# Redesigning a minibinder against a Propionibacteriaceae toxin

The target was a toxin from Propionibacteriaceae, possibly just one domain of it. All structures and binding outcomes here were computational predictions, and none was measured in an assay.

Target sequence: MAIEFTESAGKHGFALTDALRAMSDPEIYVPRFDAARVQGRPDTAAWIGRSRSGTRIEVFGFLVPPRTVVVFHCMEARPKALRRIEEQS

Starting 65-residue minibinder: QEDFEIYEENGEEIVELGPKAERFMRRFFESAGVTDFSPRFEIKRVSTEEYLKLNSGVYEEYVKN

Structure prediction before any mutation:
């Protein structure tokens, strides 16, 4: 198993441990936040949860075979992401 | 207190998931087709550019500047 926290995921002042906390105890979990439309492209999952400081954050990631999750986005939860999640419920 | 621990072992950073974290992370990996899940993870730090080719419209809409 592996977890990767990309440079882009870190640009909003949150660390891998913030993303891990949200992913480990999510308020909302969406396994197919954005479904792959091309063979070989992974579905993007989304987690809404809390950072270590209690800030509500949105975390996006996908599986890279065989057993790696790549987190490419982590920042304070925005209304745009929350609305998309509601539309998918 | 976090439901996971991070420690170094033989020069590698390791995440060990607690029981609650394991349930949620297992759900993600199993839904993606992984059948040999383990609560022990290596931390990797790589450039995002390798994975941008796999990026959905989500990257462009929510992530890019």
């Amino acid at each position: 198993m592996a977890i990767e926290f990309t440079e882009s995921a870190g640009k909003h002042g949150f660390a891998l441990t913030d993303a891990l906390r949200a992913m480990s105890d999510p308020e909302i979990y969406v396994p197919r936040f954005d479904a792959a439309r091309v063979q070989g492209r992974p579905d993007t999952a989304a987690w809404i949860g809390r950072s270590r400081s209690g800030t509500r954050i949105e975390v996006f990631g996908f599986l890279v075979p065989p057993r790696t999750v790549v987190v490419f986005h982590c920042m304070e939860a925005r209304p745009k992401a929350l609305r998309r999640i509601e539309e998918q419920s | 207190q976090e439901d996971f621990e991070i420690y170094e072992e033989n020069g590698e950073e390791i995440v060990e998931l607690g029981p609650k974290a394991e349930r949620f992370m297992r759900r993600f990996f199993e839904s993606a087709g992984v059948t040999d899940f383990s609560p022990r993870f290596e931390i990797k730090r790589v450039s995002t550019e390798e994975y941008l080719k796999l990026n959905s419209g989500v990257y462009e809409e929510y992530v890019k500047n």

The binder's first helix lay across target Met23 to Tyr29, with binder Phe28 reaching a hydrophobic patch around target Trp47. Its third strand paired backbone to backbone with the target's N-terminal strand. Its second helix covered target Phe33, Phe60, Phe62 and Phe72. This design was the first parent sequence.

## Round 1: R40G

Binder Arg40, in the third strand, only grazed target Met1. In this binder, R40G did not appreciably alter predicted binding. Glycine kept the same marginal contact, suggesting that the arginine side chain contributed little. The change was not kept.

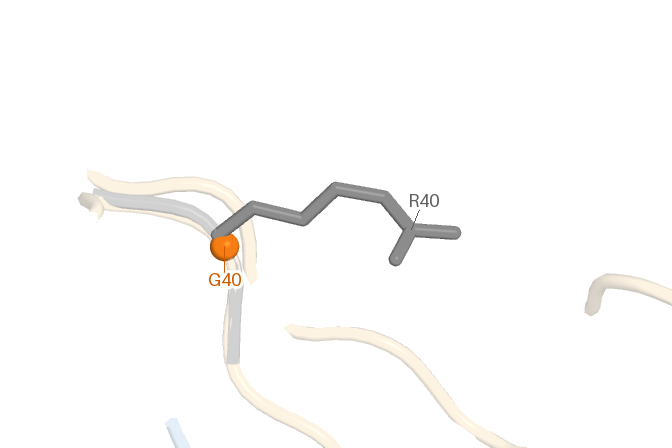
R40G, with the old side chain in gray and the new residue in orange; target residues, blue in other close-ups, are too distant to appear. The close-ups each come from a single predicted structure, whose polar contacts are dashed; a bond that most other predictions lack is treated as absent in the text.

## Round 2: F4Q+F41W+E61F

Binder Phe4, in the first strand, rested on target Thr17, Leu20 and Arg21. Third-strand Phe41 covered target Met1 to Ile3, and second-helix Glu61 formed a salt bridge with target Lys80. Following these changes, the complex showed impaired predicted binding, and the parent sequence stayed.

Binder Trp41 additionally reached target Val69, but Gln4 made only faint contact and Phe61 could not form the salt bridge. Those losses may have outweighed the extra packing.

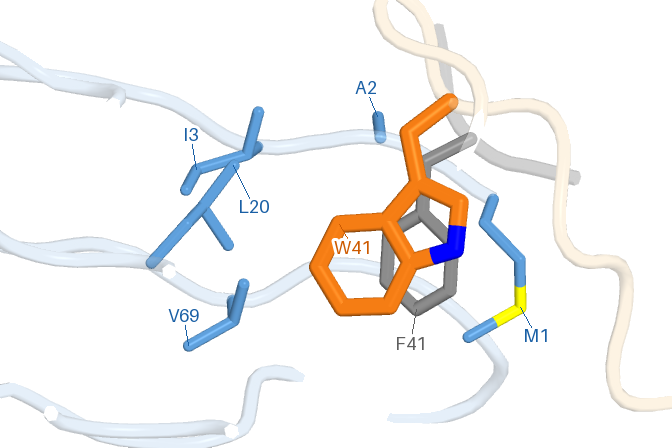
F41W with target Met1, Ala2, Ile3, Leu20 and Val69.

## Round 3: L54Q+S56G+Y62W

In the binder's second helix, Leu54 touched target Pro42 and Phe62, Ser56 brushed target Arg41, and Tyr62 sat among target Phe33, Phe60, Lys80, Ala81 and Arg84. The mutant looked like a wash in the prediction and was set aside.

Binder Gln54 traded packing for a backbone hydrogen bond with target Arg41, and Gly56 made no steady contact. Trp62 kept the tyrosine's contacts, suggesting room for different aromatic rings.

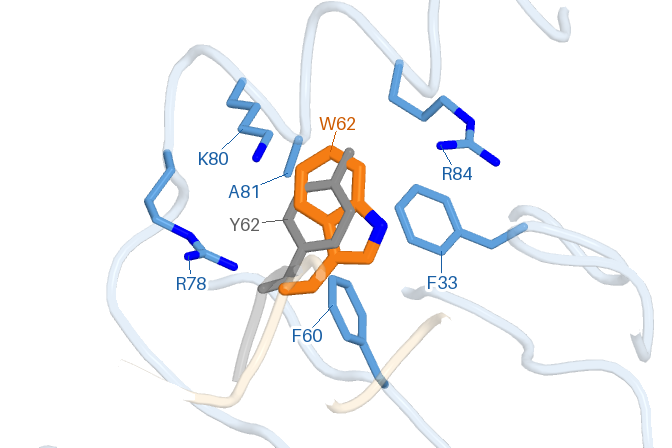
Y62W with target Phe33, Phe60, Lys80 and Arg84.

## Round 4: M25R

Binder Met25, in the first helix, lay against target Met23. When M25R was introduced into the parent sequence, predicted binding was greatly weakened, and the change was discarded.

Arginine found no steady partner, and binder Ala21 and Phe24 lost their packing against target Ser24. A charge at this hydrophobic contact probably unsettled the helix.

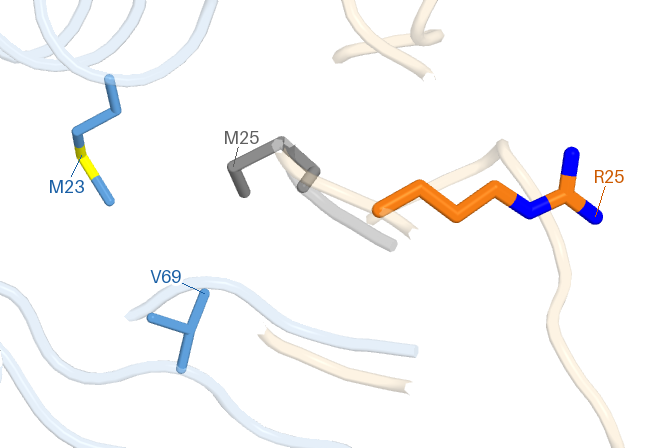
M25R with target Met23 and Val69.

## Round 5: R27Y

Binder Arg27, in the first helix, leaned on target Tyr29. When R27Y was put into the binder, predicted affinity held. Tyrosine met the same ring, so the contact apparently did not depend on charge. The parent sequence was retained.

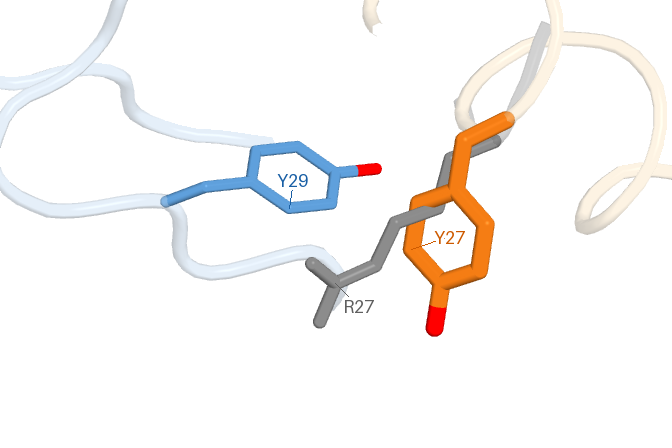
R27Y with target Tyr29.

## Round 6: F28Q+A32S+Y59E

Binder Phe28 contacted target Tyr29, Ala45, Trp47, Phe62, Leu63 and Val69. One turn along, Ala32 touched target Leu63, while second-helix Tyr59 grazed target Ser8. The combination was a loss for predicted binding and was dropped.

Binder Ser32 hydrogen-bonded to target Tyr29 and Glu59 reached target Phe72, but Gln28 retained only target Tyr29. Vacating the hydrophobic patch was the likeliest cost, though it was not tested alone.

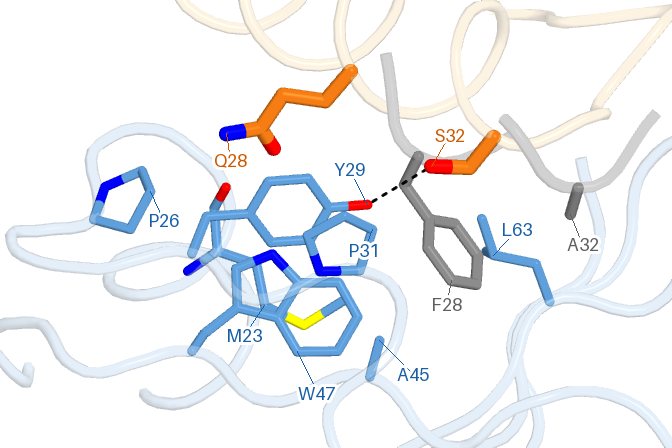
F28Q+A32S with target Tyr29, Ala45, Trp47 and Leu63.

## Round 7: E2D

Binder Glu2, in the N-terminal loop, formed a salt bridge with target Arg21. In this binder, E2D made no real difference to predicted binding and was not adopted. The shorter acid kept the bridge, so either length seemed adequate.

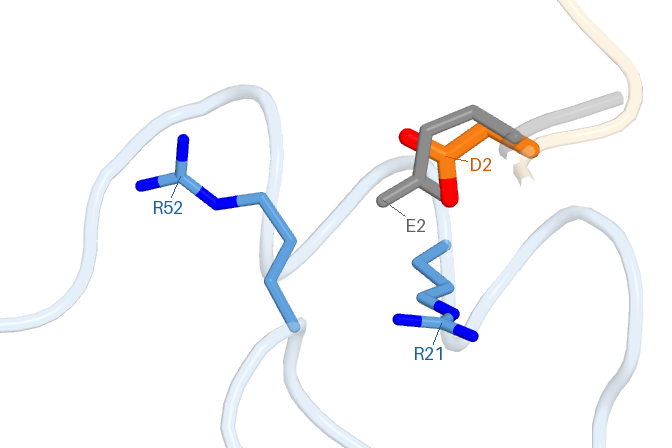
E2D with target Arg21 and Arg52.

## Round 8: M25F+A32Q+K44R

Binder Met25 touched target Met23, and Ala32 touched target Leu63. Third-strand Lys44 lay over target Ala2 and Glu4 and paired with the backbone of target Ile3. Following these changes, the complex showed improved predicted binding, and the mutant became the parent sequence.

All three new residues kept the same partners, so the contacts did not explain the gain. Unlike arginine, phenylalanine did preserve the hydrophobic character of binder position 25.

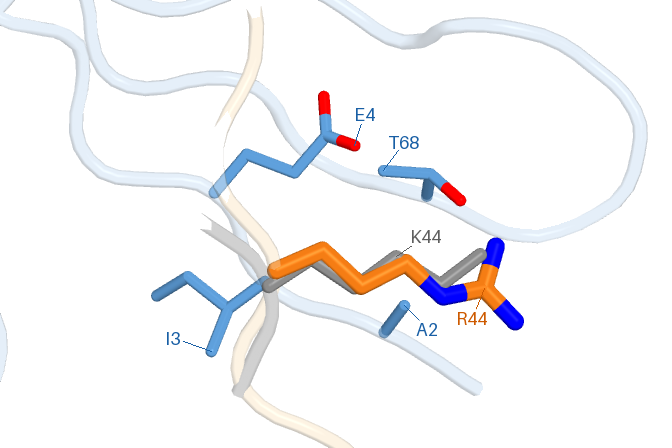
K44R with target Ala2, Ile3, Glu4 and Thr68.

## Round 9: F4H+Q32I+Y51W

Binder Phe4 rested on target Leu20 and Arg21, Gln32 on target Leu63, and second-helix Tyr51 on target Phe62. As modelled, the mutant looked like a step backward and was not kept.

Binder His4 retained only target Leu20, Ile32 moved to target Pro65, and Trp51 stayed on target Phe62. Binder Glu2 also lost its salt bridge, so a looser hold around target Arg21 may have contributed.

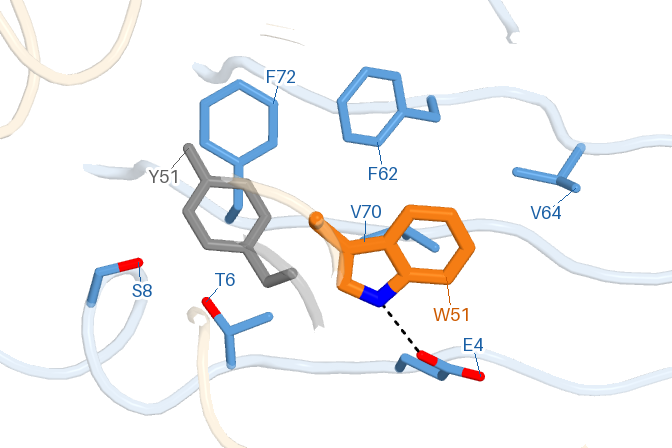
Y51W with target Glu4, Phe62, Val64 and Val70.

## Round 10: F24A+F29V+V63Y

In the binder's first helix, Phe24 touched target Ser24 and Pro26, and Phe29 touched target Met1, Leu63 and Arg67 to Val69. Second-helix Val63 met target Phe72 and His73. When these changes entered the parent sequence, predicted binding was essentially unchanged, and they were not carried forward.

Binder Ala24 kept target Ser24, Val29 kept only target Met1, and Tyr63 moved to target Ser8. New contacts, including a salt bridge from binder Asp36 to target Arg67, may have compensated.

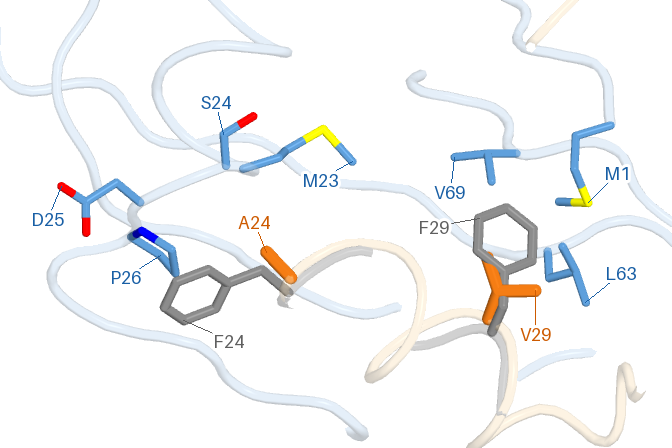
F24A+F29V with target Met1, Ser24, Pro26, Leu63 and Val69.

## Round 11: Y62F

Binder Tyr62 occupied the pocket by target Phe33 and Phe60 and hydrogen-bonded to target Arg84. With Y62F in the binder, predicted affinity held, and the parent sequence stood.

Phenylalanine filled the same pocket and made a backbone hydrogen bond with target Arg78. The hydroxyl appeared dispensable.

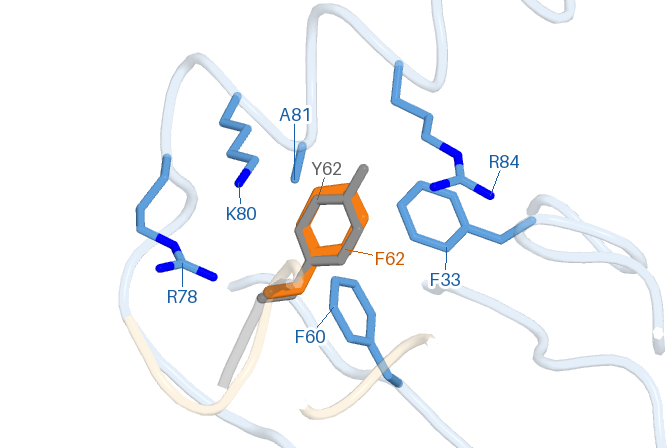
Y62F with target Phe33, Phe60, Arg78 and Arg84.

## Round 12: F24A+S47P+Y62F

Binder Phe24 touched target Ser24 and Pro26, Tyr62 filled its pocket, and Ser47, in the loop after the third strand, had no steady partner. The combination was a gain for predicted binding and became the parent sequence.

Binder Ala24 kept target Ser24, binder Phe62 stayed in the pocket, and Pro47 brushed target Thr6 and Glu7. Binder Arg44 gained a salt bridge with target Glu4 and a backbone hydrogen bond with target Phe5. Proline may have stiffened the strand's end and extended the pairing, but it was not tested alone.

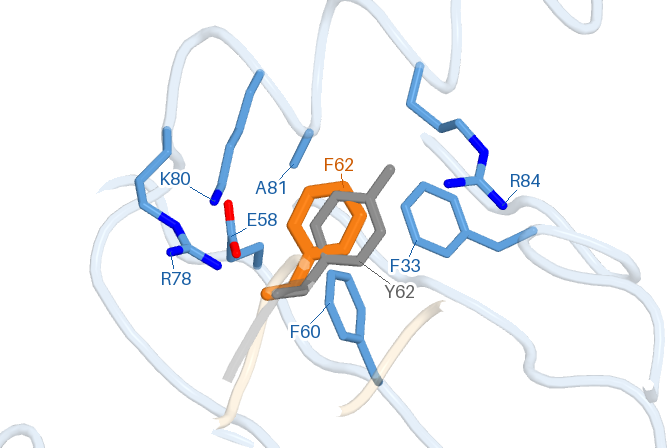
Y62F with target Phe33, Glu58, Phe60, Arg78 and Lys80.

## Round 13: F28L+D36E+V58T

Binder Phe28 filled the patch around target Trp47, and loop residue Asp36 grazed target Met1 and Arg67. Second-helix Val58 touched target Asp34, Phe60 and Phe72. In this binder, the changes sharply reduced predicted binding and were discarded.

Binder Leu28 lost target Ala45, Phe62 and Val69. Glu36 remained peripheral, while Thr58 kept the valine's partners and hydrogen-bonded to target Asp34. Losing the aromatic ring was again a plausible cause, although placing a hydroxyl among phenylalanines may also have hurt.

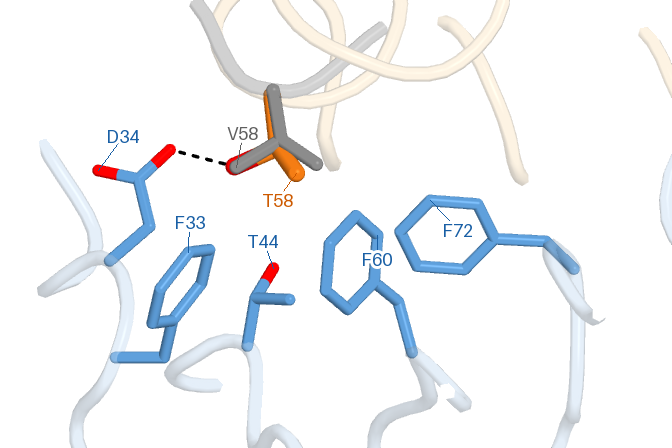
V58T with target Phe33, Asp34, Thr44, Phe60 and Phe72.

## Round 14: R44P+R45F+F62Y

Binder Arg44 paired with the backbone of target Ile3 and Phe5 and formed a salt bridge with target Glu4. Its neighbor Arg45 grazed target Phe5 and Leu16, and binder Phe62 filled its pocket. Following these changes, the complex showed severely impaired predicted binding, and the parent sequence stayed.

Binder Pro44 lost those bonds, Val46 lost its pairing with target Phe5, and Phe45 found no steady partner. Binder Tyr62 remained in the pocket without the bond to target Arg78. Proline has no backbone NH to donate, so it probably disrupted the shared sheet.

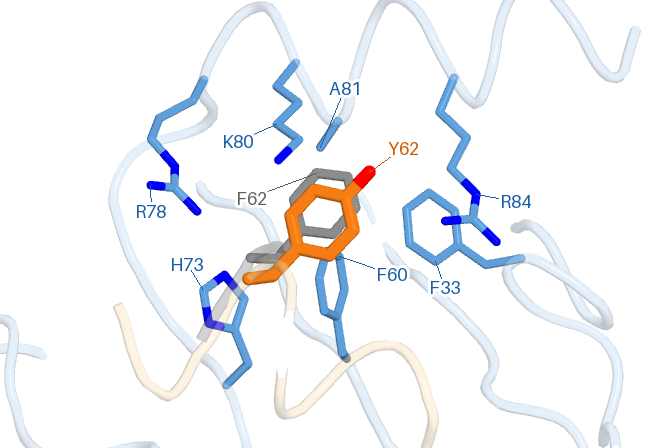
F62Y with target Phe33, Phe60, His73, Arg78 and Lys80.

## Round 15: A21S+Y51T+E61M

Binder Ala21, in the first helix, touched target Ser24, and Tyr51 touched target Arg41 and Phe62. Binder Glu61 made a backbone hydrogen bond with target Lys80 and a salt bridge with target Arg84. The mutant looked like a step backward in the prediction and was dropped.

Binder Ser21 hydrogen-bonded to target Ser24, Thr51 hydrogen-bonded to target Glu4, and Met61 moved to target Asp34. These contacts apparently did not repay the lost aromatic packing, salt bridges and strand pairing at binder Val46.

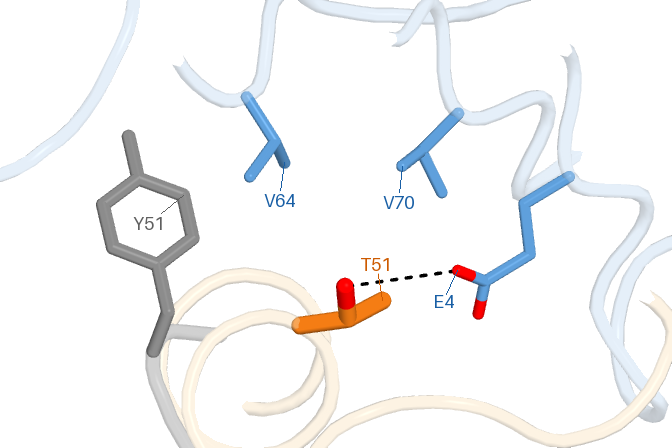
Y51T with target Glu4, Val64 and Val70, the old binder overlaid on the new pose.

## Round 16: N55M

Binder Asn55, in the second helix, only skimmed target Ala36 to Val38, Arg41 and Pro42. When N55M was introduced, predicted binding improved, and the mutant became the parent sequence.

Methionine settled against target Phe62 and Phe72. Binder Tyr51 gained a hydrogen bond to target Glu4 and contact with target Val64, while Leu54 reached target Pro42. A flexible hydrophobic side chain probably suited this aromatic surface better than an amide and helped seat the helix.

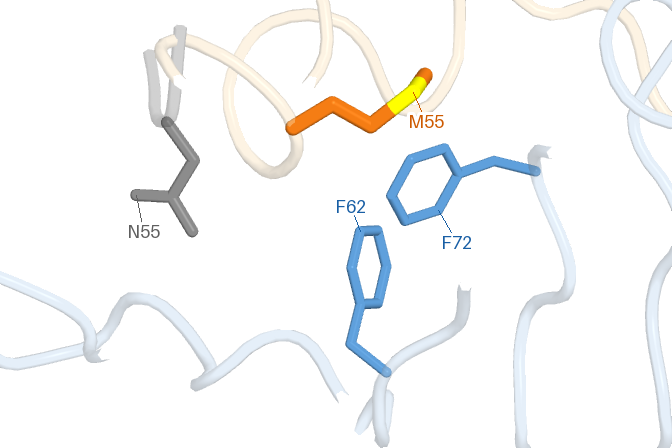
N55M with target Phe62 and Phe72, the old binder overlaid on the new pose.

## Round 17: A21Y+Y51I+E61Q

Binder Ala21 touched target Ser24, and Glu61 formed a salt bridge with target Arg84. Binder Tyr51 hydrogen-bonded to target Glu4 and lay against target Phe62, Val64 and Val70. When these changes were put into the binder, predicted affinity fell steeply, and they were rejected.

Binder Tyr21 spread onto target Leu20 and Arg21, Ile51 kept only target Phe62, and Gln61 replaced its salt bridge with a hydrogen bond. Binder Arg44 also lost its bridge to target Glu4. Lost packing, lost charge pairing and added bulk could each have contributed.

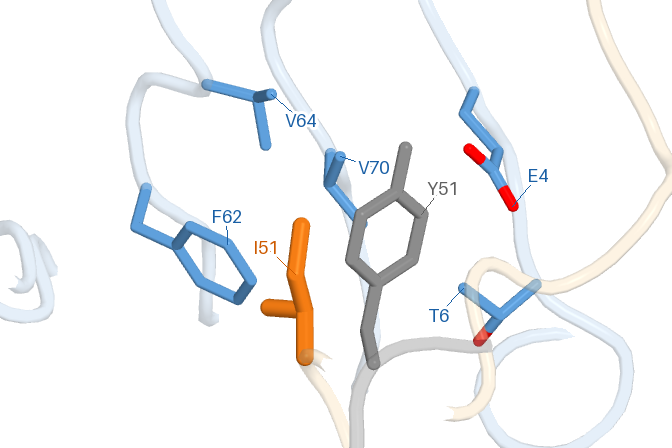
Y51I with target Glu4, Thr6, Phe62, Val64 and Val70.

## The final design and what the target favored

The best design came from round 16 and was predicted to bind far better than the start. It carried F24A+M25F+A32Q+K44R+S47P+N55M+Y62F.

Final sequence: QEDFEIYEENGEEIVELGPKAERAFRRFFESQGVTDFSPRFEIRRVPTEEYLKLMSGVYEEFVKN

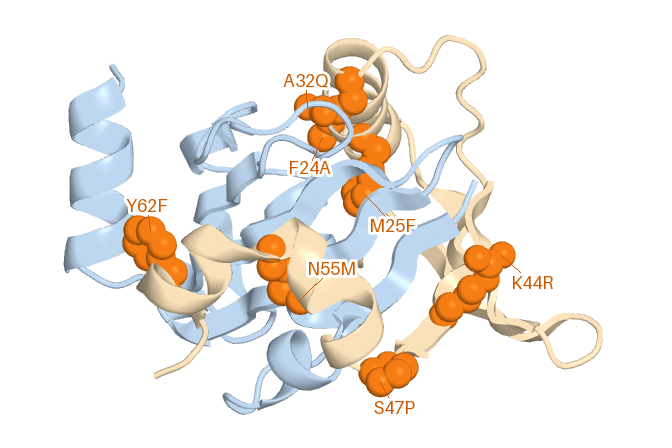
The final complex, with the target pale blue, the binder pale orange and side chains that differ from the start as orange spheres.

The predictions favored two helices with hydrophobic faces and a well-paired strand. Single changes gave the clearest lessons: methionine at binder position 55 suited target Phe62 and Phe72, and position 25 favored a hydrophobic residue over arginine against target Met23.

Combined changes gave less certain guidance. In the binder's first helix, they favored a small Ala21 and an aromatic Phe28. In the second, they favored Tyr51 for both packing and hydrogen bonding, a nonpolar Val58, and an acidic Glu61 near target Lys80 and Arg84. Binder position 62 accepted every aromatic residue tried. Elsewhere in the binder, they favored Phe4 over polar replacements, and a basic residue with a free backbone NH at position 44, beside target Glu4.

Binder positions 2, 27 and 40 tolerated the substitutions tried. The predictions argued against putting charged or polar groups into the core hydrophobic contacts, shrinking the side chains at 28 and 51, and placing proline within the paired strand, although it was accepted in the loop just beyond.